Mutations in an antibody Fv directed at an alphaproteobacterial nuclease

The target was a nuclease from Alphaproteobacteria.

Target sequence: MIALTLIVCLNAAPANCQSENVAFDGSIMQCAMFGQAAAIQHLQGRPKWHLKRYRCDTRRLTDA

Starting Fv, with VH and VL each numbered sequentially: VH: EVQLQQSGPELVKPGASVKMSCKASGYTFTDYSIHWVKQKPGQGLEWIGYIFPYDDDIKYNEKFKGKATLTSDKSSSTAYMELSSLASEDSAVYYCARLLFGENDHYWGQGTLVTVSA VL: NIMMTQSPSSLAVSAGEKVTMSCKSSQSVLFKFLKLDVLAWYQQKPGQSPKLLIYWASTRESGVPDRFTGSGSGTDFTLTISSVQAEDLAVYYCHQALNELTFGGGTKLEIK

Computed backbone of the complex, before any changes:
Amino acid sequence: MIALTLIVCLNAAPANCQSENVAFDGSIMQCAMFGQAAAIQHLQGRPKWHLKRYRCDTRRLTDA
Amino acid sequence: EVQLQQSGPELVKPGASVKMSCKASGYTFTDYSIHWVKQKPGQGLEWIGYIFPYDDDIKYNEKFKGKATLTSDKSSSTAYMELSSLASEDSAVYYCARLLFGENDHYWGQGTLVTVSA
Amino acid sequence: NIMMTQSPSSLAVSAGEKVTMSCKSSQSVLFKFLKLDVLAWYQQKPGQSPKLLIYWASTRESGVPDRFTGSGSGTDFTLTISSVQAEDLAVYYCHQALNELTFGGGTKLEIK
């Protein structure tokens, strides 16, 4: 699993952003190339939010 | 505006090496991979490999292992490719590219022409 | 390594005609995590870098005219130009990015 970190912001208040982690089941290359599509699927049902950027990283997701 | 600016054309002798550059601007260099693609005159596209600058993750097409060496410099937002033991079949245009599957996420450099001649 | 086969290798048509070209992969290009086919179509005009037309098999890139349509799934994909314009003179490449990157050999389109 690759840690896919999304920075997502409110459409109505674009300065209001938060970091959200997604478990990406694929290679680092796939995460780097397909992160926008993963973000779109993650944000389904949340139409007030948009993706500002994403980052892929080989660190494991925290099970916390 | 995202840009990938490649170094100028190279005329080199057989057996030599060449190192070309790809300077990225308009985005966070470490967030996305840089791919390298070969195109011989009048021929198709051939993937060489990628580098992910965040942690220098690198993968080569098996055909180019030992021929190509990919590196990056995060401080200058520049990716590099070195070709070694040059031969006539290495004469081509070499592109760097950010190849993302997303809207307005696809960018190619202008290409670096390498000509190997005696 | 997923091989990509394009056909025809070249064709010539008159402006306004419909063009269809094929891209076949040696195995599925479906990325199961996202349930999307990792297949793109590029246009390369003479002397230029490749330009993305279609990604995810059927999604048109921003600014690409409606006459370009990508279709297909799994291993069989098609690029269709509904009414060819003189400016469409190019070589068209498909490529997959599921497992490494591989490109098809290209389809050269000429306008009579």

Every structure and binding outcome described here was predicted by computation, and none was measured.

In round 1, the binder bearing tryptophan in place of VH Tyr32, arginine in place of VH Tyr50 and proline in place of VL Leu34 was predicted to bind far worse than the starting baseline. The original residues had rested against target Tyr54, Met29, and Ala38 and Gln41, respectively, with VL Leu34 also making a backbone hydrogen bond to Gln41. The variant could not be placed reliably, and no single mutation could be blamed.

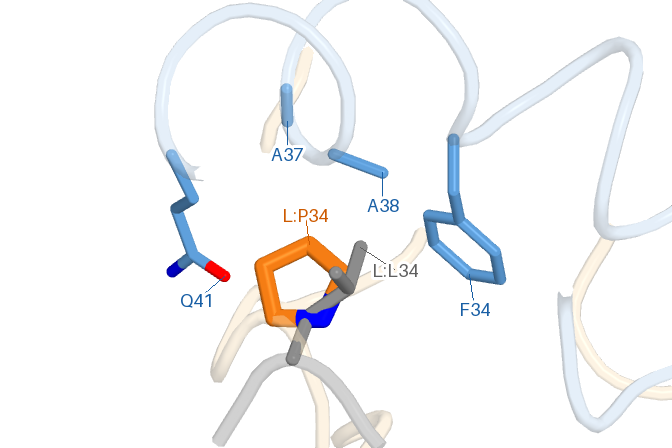
Proline in place of VL Leu34 near target Ala38 and Gln41, with the old side chain gray, the new one orange and the target blue. Each close-up shows one of several predicted models, with close polar atoms joined by dashes; the text goes by what most predictions agree on, which may be fewer bonds.

In round 2, arginine in place of VL Leu101 severely impaired modelled binding. The leucine had lain against target Met29 and Met33, whereas the variant yielded no dependable complex. A charged group was probably a poor match for these nonpolar methionines.

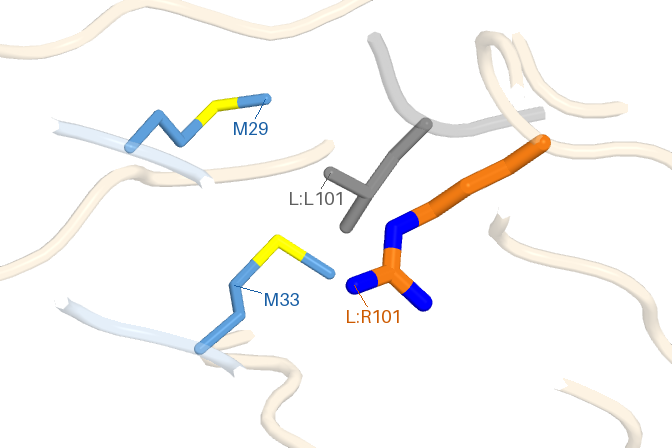
Arginine in place of VL Leu101, with target Met29 and Met33.

Round 3 tried asparagine in place of VH Gly102, and predicted binding held steady. The glycine had only grazed target Gln36, while the asparagine packed against it and formed a hydrogen bond. However, VH Glu103 and Asp105 lost their bonds to Gln36, suggesting an even exchange. The glycine stayed.

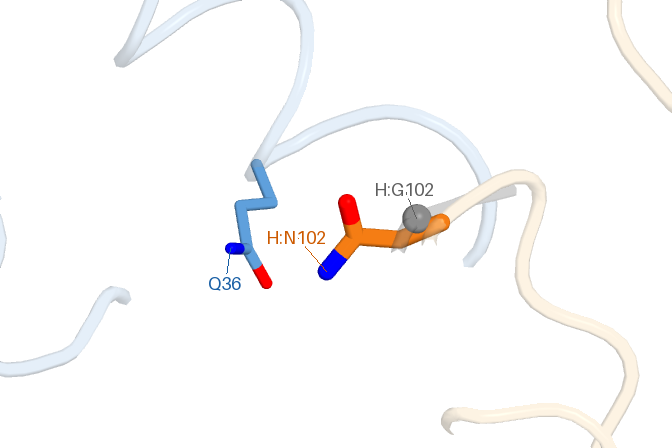
Asparagine in place of VH Gly102, with target Gln36.

In round 4, with asparagine in place of VH Phe101, affinity was estimated to be far below the baseline's. The phenylalanine had covered target Met33 and Phe34, its backbone hydrogen-bonded to that of Met33. No reliable binding mode remained, plausibly because a small polar side chain could not cover this hydrophobic stretch of helix.

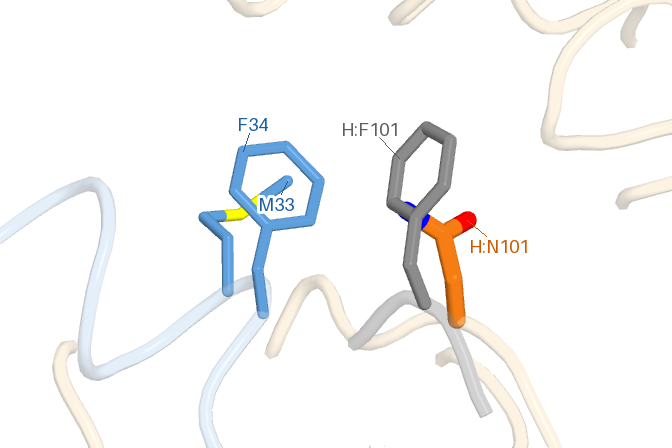
Asparagine in place of VH Phe101, with target Met33 and Phe34.

In round 5, isoleucine in place of VH Asp55 had a strongly favorable computed effect and entered the baseline. The aspartate's hydrogen bond to target Thr58 gave way to packing against target Ile28, and burial of that nonpolar surface probably outweighed the lost bond. Target Met29 also gained contact with VH Trp47 and lost it with VL Leu101.

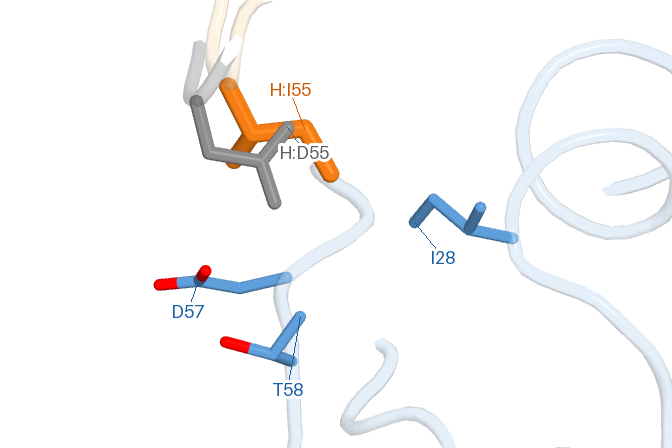
Isoleucine in place of VH Asp55, with target Ile28, Asp57 and Thr58.

For the round 6 binder, carrying tryptophan in place of both VH Tyr32 and VH Phe101 and arginine in place of VH Leu99, predicted association was on par with the baseline, which was retained. VH position 32 still only brushed target Tyr54. The arginine reached beyond the leucine's light touch, packing against target Ala32 and Met33 and bonding to the latter's backbone. VH Trp101 kept the packing but lacked the backbone bond, and hydrogen bonds to target Gln36 disappeared, perhaps cancelling the gains.

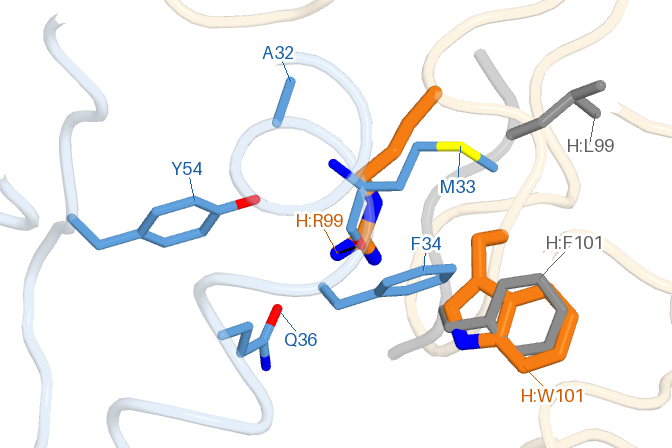
Tryptophan in place of VH Phe101 and arginine in place of VH Leu99, with target Ala32, Met33 and Phe34.

In round 7, the binder bearing tyrosine in place of VH Phe101 and methionine in place of both VL Phe33 and VL Val38 was expected to bind worse than the baseline. All three positions kept their partners, so their contacts did not explain the decline. Elsewhere, VH Leu100 gained target Tyr54, but VL Trp56 left target Phe34 and VH Glu103 lost its bond to target Gln36.

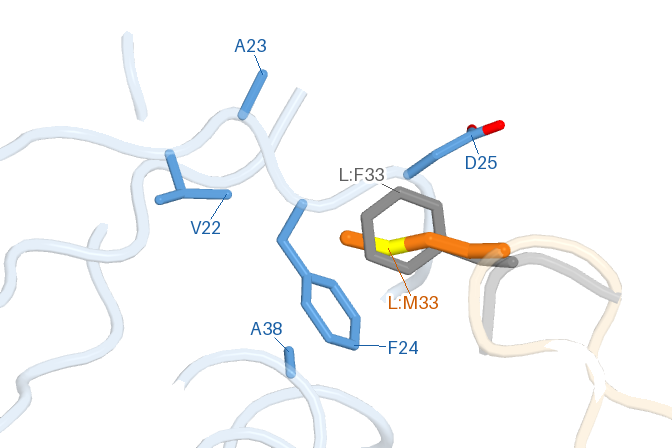
Methionine in place of VL Phe33, with target Phe24 and Asp25.

In round 8, leucine in place of VH Ile55 had little effect on modelled binding and was not kept. Both side chains met target Ile28, suggesting that hydrophobic character mattered more than branching. A hydrogen bond gained between VH Tyr54 and target Asp57 brought no evident benefit.

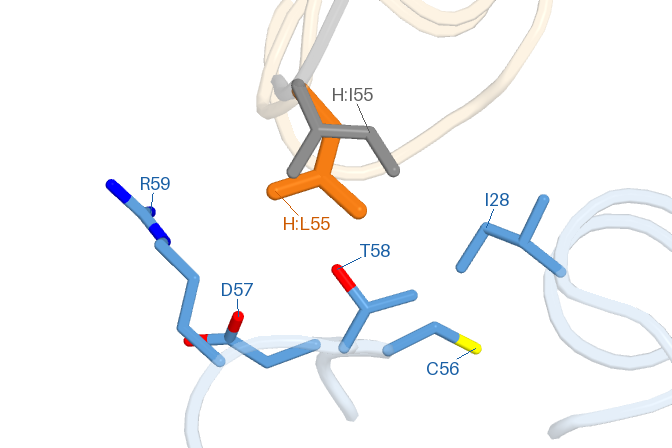
Leucine in place of VH Ile55, with target Ile28, Asp57 and Thr58.

Round 9 tried glutamine in place of VH Asp31, isoleucine in place of VH Leu99 and tryptophan in place of VH Phe101; predicted binding rose, and all three joined the baseline. The glutamine gave up a salt bridge to target Arg55, and VH position 99 remained marginal. The tryptophan kept target Phe34 and the backbone bond to Met33, though not the packing on Met33. Nearby, VH Ile55 reached target Thr58 and VH Leu100 reached target Gln36, while other contacts lapsed. These shifts did not clearly account for the gain.

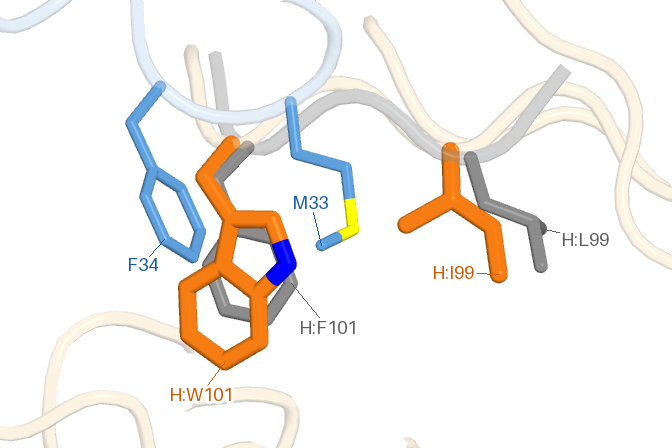
Tryptophan in place of VH Phe101 and isoleucine in place of VH Leu99, with target Met33 and Phe34.

In round 10, with tryptophan in place of VH Tyr50, lysine in place of VH Leu100 and proline in place of VL Phe31, estimated affinity fell far below the baseline's. The tryptophan added target Ile28 to the existing Met29 contact, and the lysine kept target Met33 while bonding to Gln36. The proline, however, lost the phenylalanine's hold on target Phe24, Gln30 and Phe34, which VL Phe33 partly took over. That loss was a plausible cause, though it was not isolated.

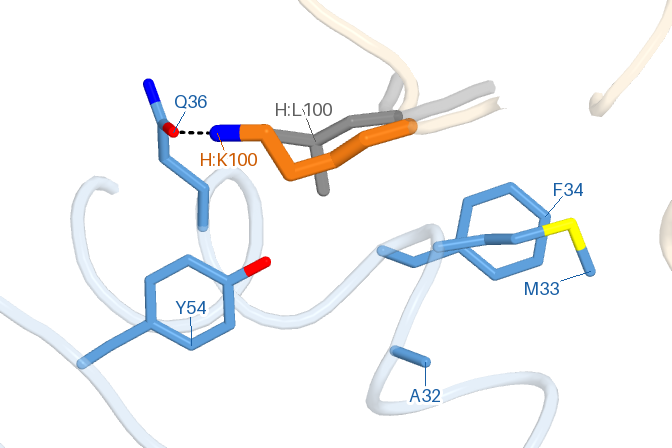
Lysine in place of VH Leu100, with target Met33 and Gln36.

In round 11, leucine in place of VH His35, threonine in place of VH Phe52 and lysine in place of VH Trp101 had a strongly unfavorable computed effect. The three rings had engaged target Met33; Ile28, Ala32 and Cys56; and Phe34, respectively. Their replacements made glancing contact at most, and the backbone bond to Met33 vanished. Together they probably left too much hydrophobic surface uncovered.

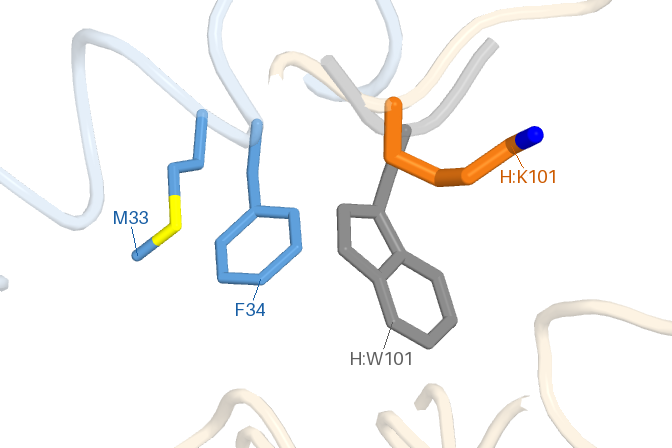
Lysine in place of VH Trp101, with target Met33 and Phe34.

For the round 12 binder, carrying phenylalanine in place of VH Tyr32, serine in place of VH Tyr54 and leucine in place of VL Ala97, modelled association was disfavored relative to the baseline. The phenylalanine settled against target Ala32 and Tyr54, and the leucine added target Phe34 to its Met33 contact. The short serine lost the tyrosine's packing against target Arg55, which may have outweighed those additions.

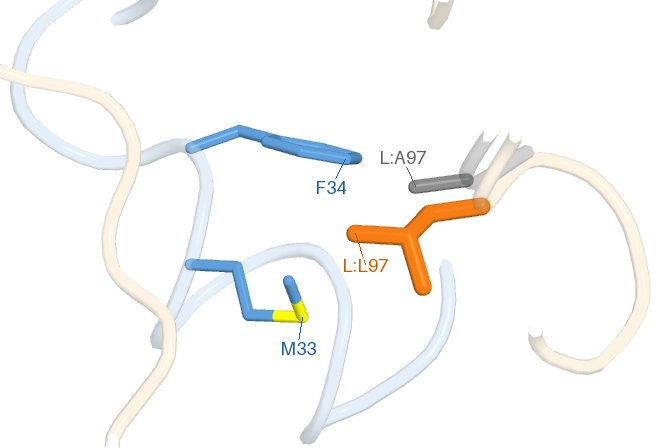
Leucine in place of VL Ala97, with target Met33 and Phe34.

In round 13, the binder bearing isoleucine in place of VH Ser33 was predicted to bind about as well as the baseline. The serine had skimmed target Ala32, whereas the isoleucine packed against it and Met29. Neighboring contacts came and went, including a loss between VH Trp47 and Met29, so the added bulk seemed only to redistribute packing. The serine was retained.

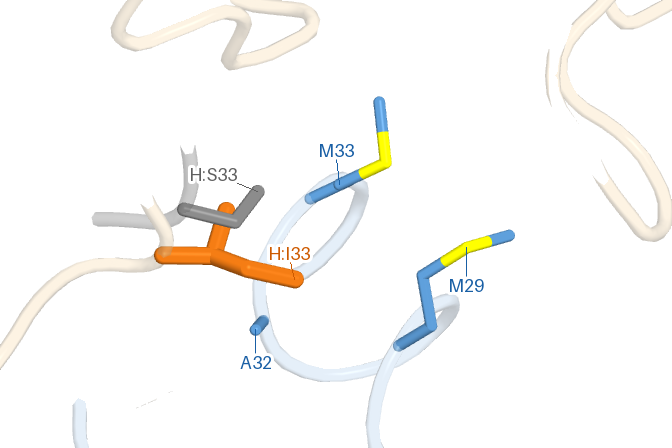
Isoleucine in place of VH Ser33, with target Met29, Ala32 and Met33.

In round 14, tyrosine in place of VH Phe52, leucine in place of VH Ile99 and isoleucine in place of VL Thr59 improved predicted binding and became the baseline. The tyrosine preserved the ring's contacts with target Ile28, Ala32 and Cys56 and added a hydrogen bond to the Cys56 backbone. VH Tyr54 also bonded to target Arg55, although VH Leu100 lost its packing. The restored leucine scarcely reached target Met33, and VL position 59 made no lasting contact either way. The new hydroxyl was thus a likely contributor, but was never tested alone.

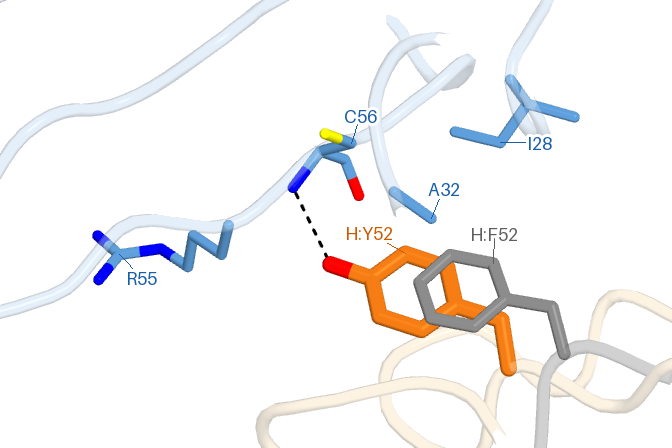
Tyrosine in place of VH Phe52, with target Ile28, Ala32, Arg55 and Cys56.

Round 15 tried tyrosine in place of VL Leu98, and computed binding held steady. Both residues made a backbone hydrogen bond to target Gln30, which presumably depended little on the side chain. The leucine stayed.

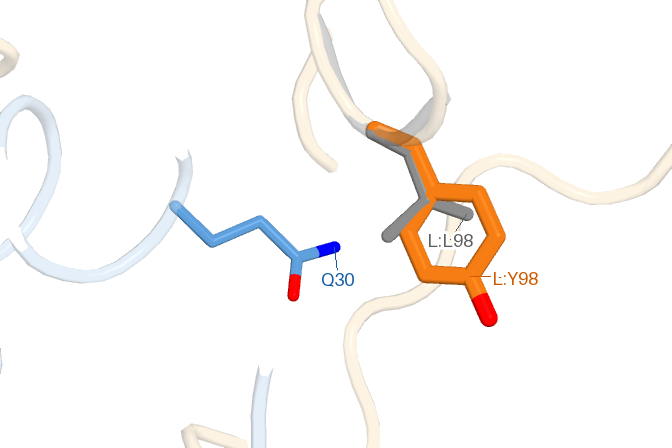
Tyrosine in place of VL Leu98, with target Gln30.

The best design came from round 14 and was predicted to bind far better than the start, with a confidently modelled interface. Its new residues were VH Gln31, Tyr52, Ile55 and Trp101, and VL Ile59.

Final sequence: VH: EVQLQQSGPELVKPGASVKMSCKASGYTFTQYSIHWVKQKPGQGLEWIGYIYPYIDDIKYNEKFKGKATLTSDKSSSTAYMELSSLASEDSAVYYCARLLWGENDHYWGQGTLVTVSA VL: NIMMTQSPSSLAVSAGEKVTMSCKSSQSVLFKFLKLDVLAWYQQKPGQSPKLLIYWASIRESGVPDRFTGSGSGTDFTLTISSVQAEDLAVYYCHQALNELTFGGGTKLEIK

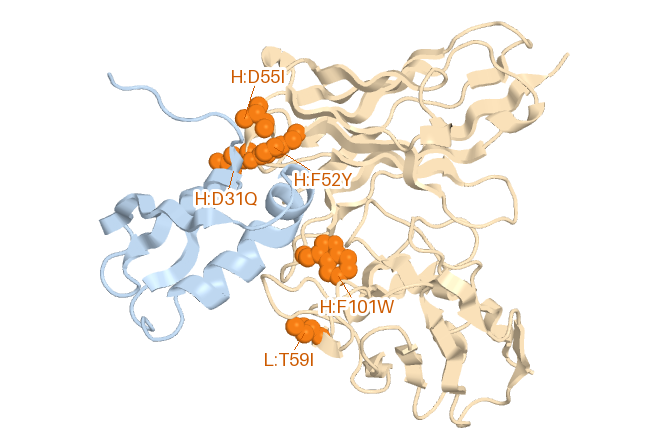
The final complex, with the target pale blue, the binder pale orange and side chains differing from the start as orange spheres.

Overall, the predictions favored hydrophobic and aromatic coverage of target Ile28, Met29, Met33 and Phe34. The clearest preferences were isoleucine or leucine at VH 55, phenylalanine or tryptophan at VH 101, and leucine over arginine at VL 101. Combined mutations gave more tentative support to tyrosine at VH 52, which paired packing with a bond to the target backbone, and to keeping VH His35, Tyr50 and Tyr54 and VL Phe31, Phe33 and Leu34. The predictions disfavored charged or small polar replacements for the residues covering the hydrophobic patch and, less certainly, proline in the first VL binding loop. Extra contacts at VH 33 or VH 102, which came at the expense of existing ones, offered no predicted advantage.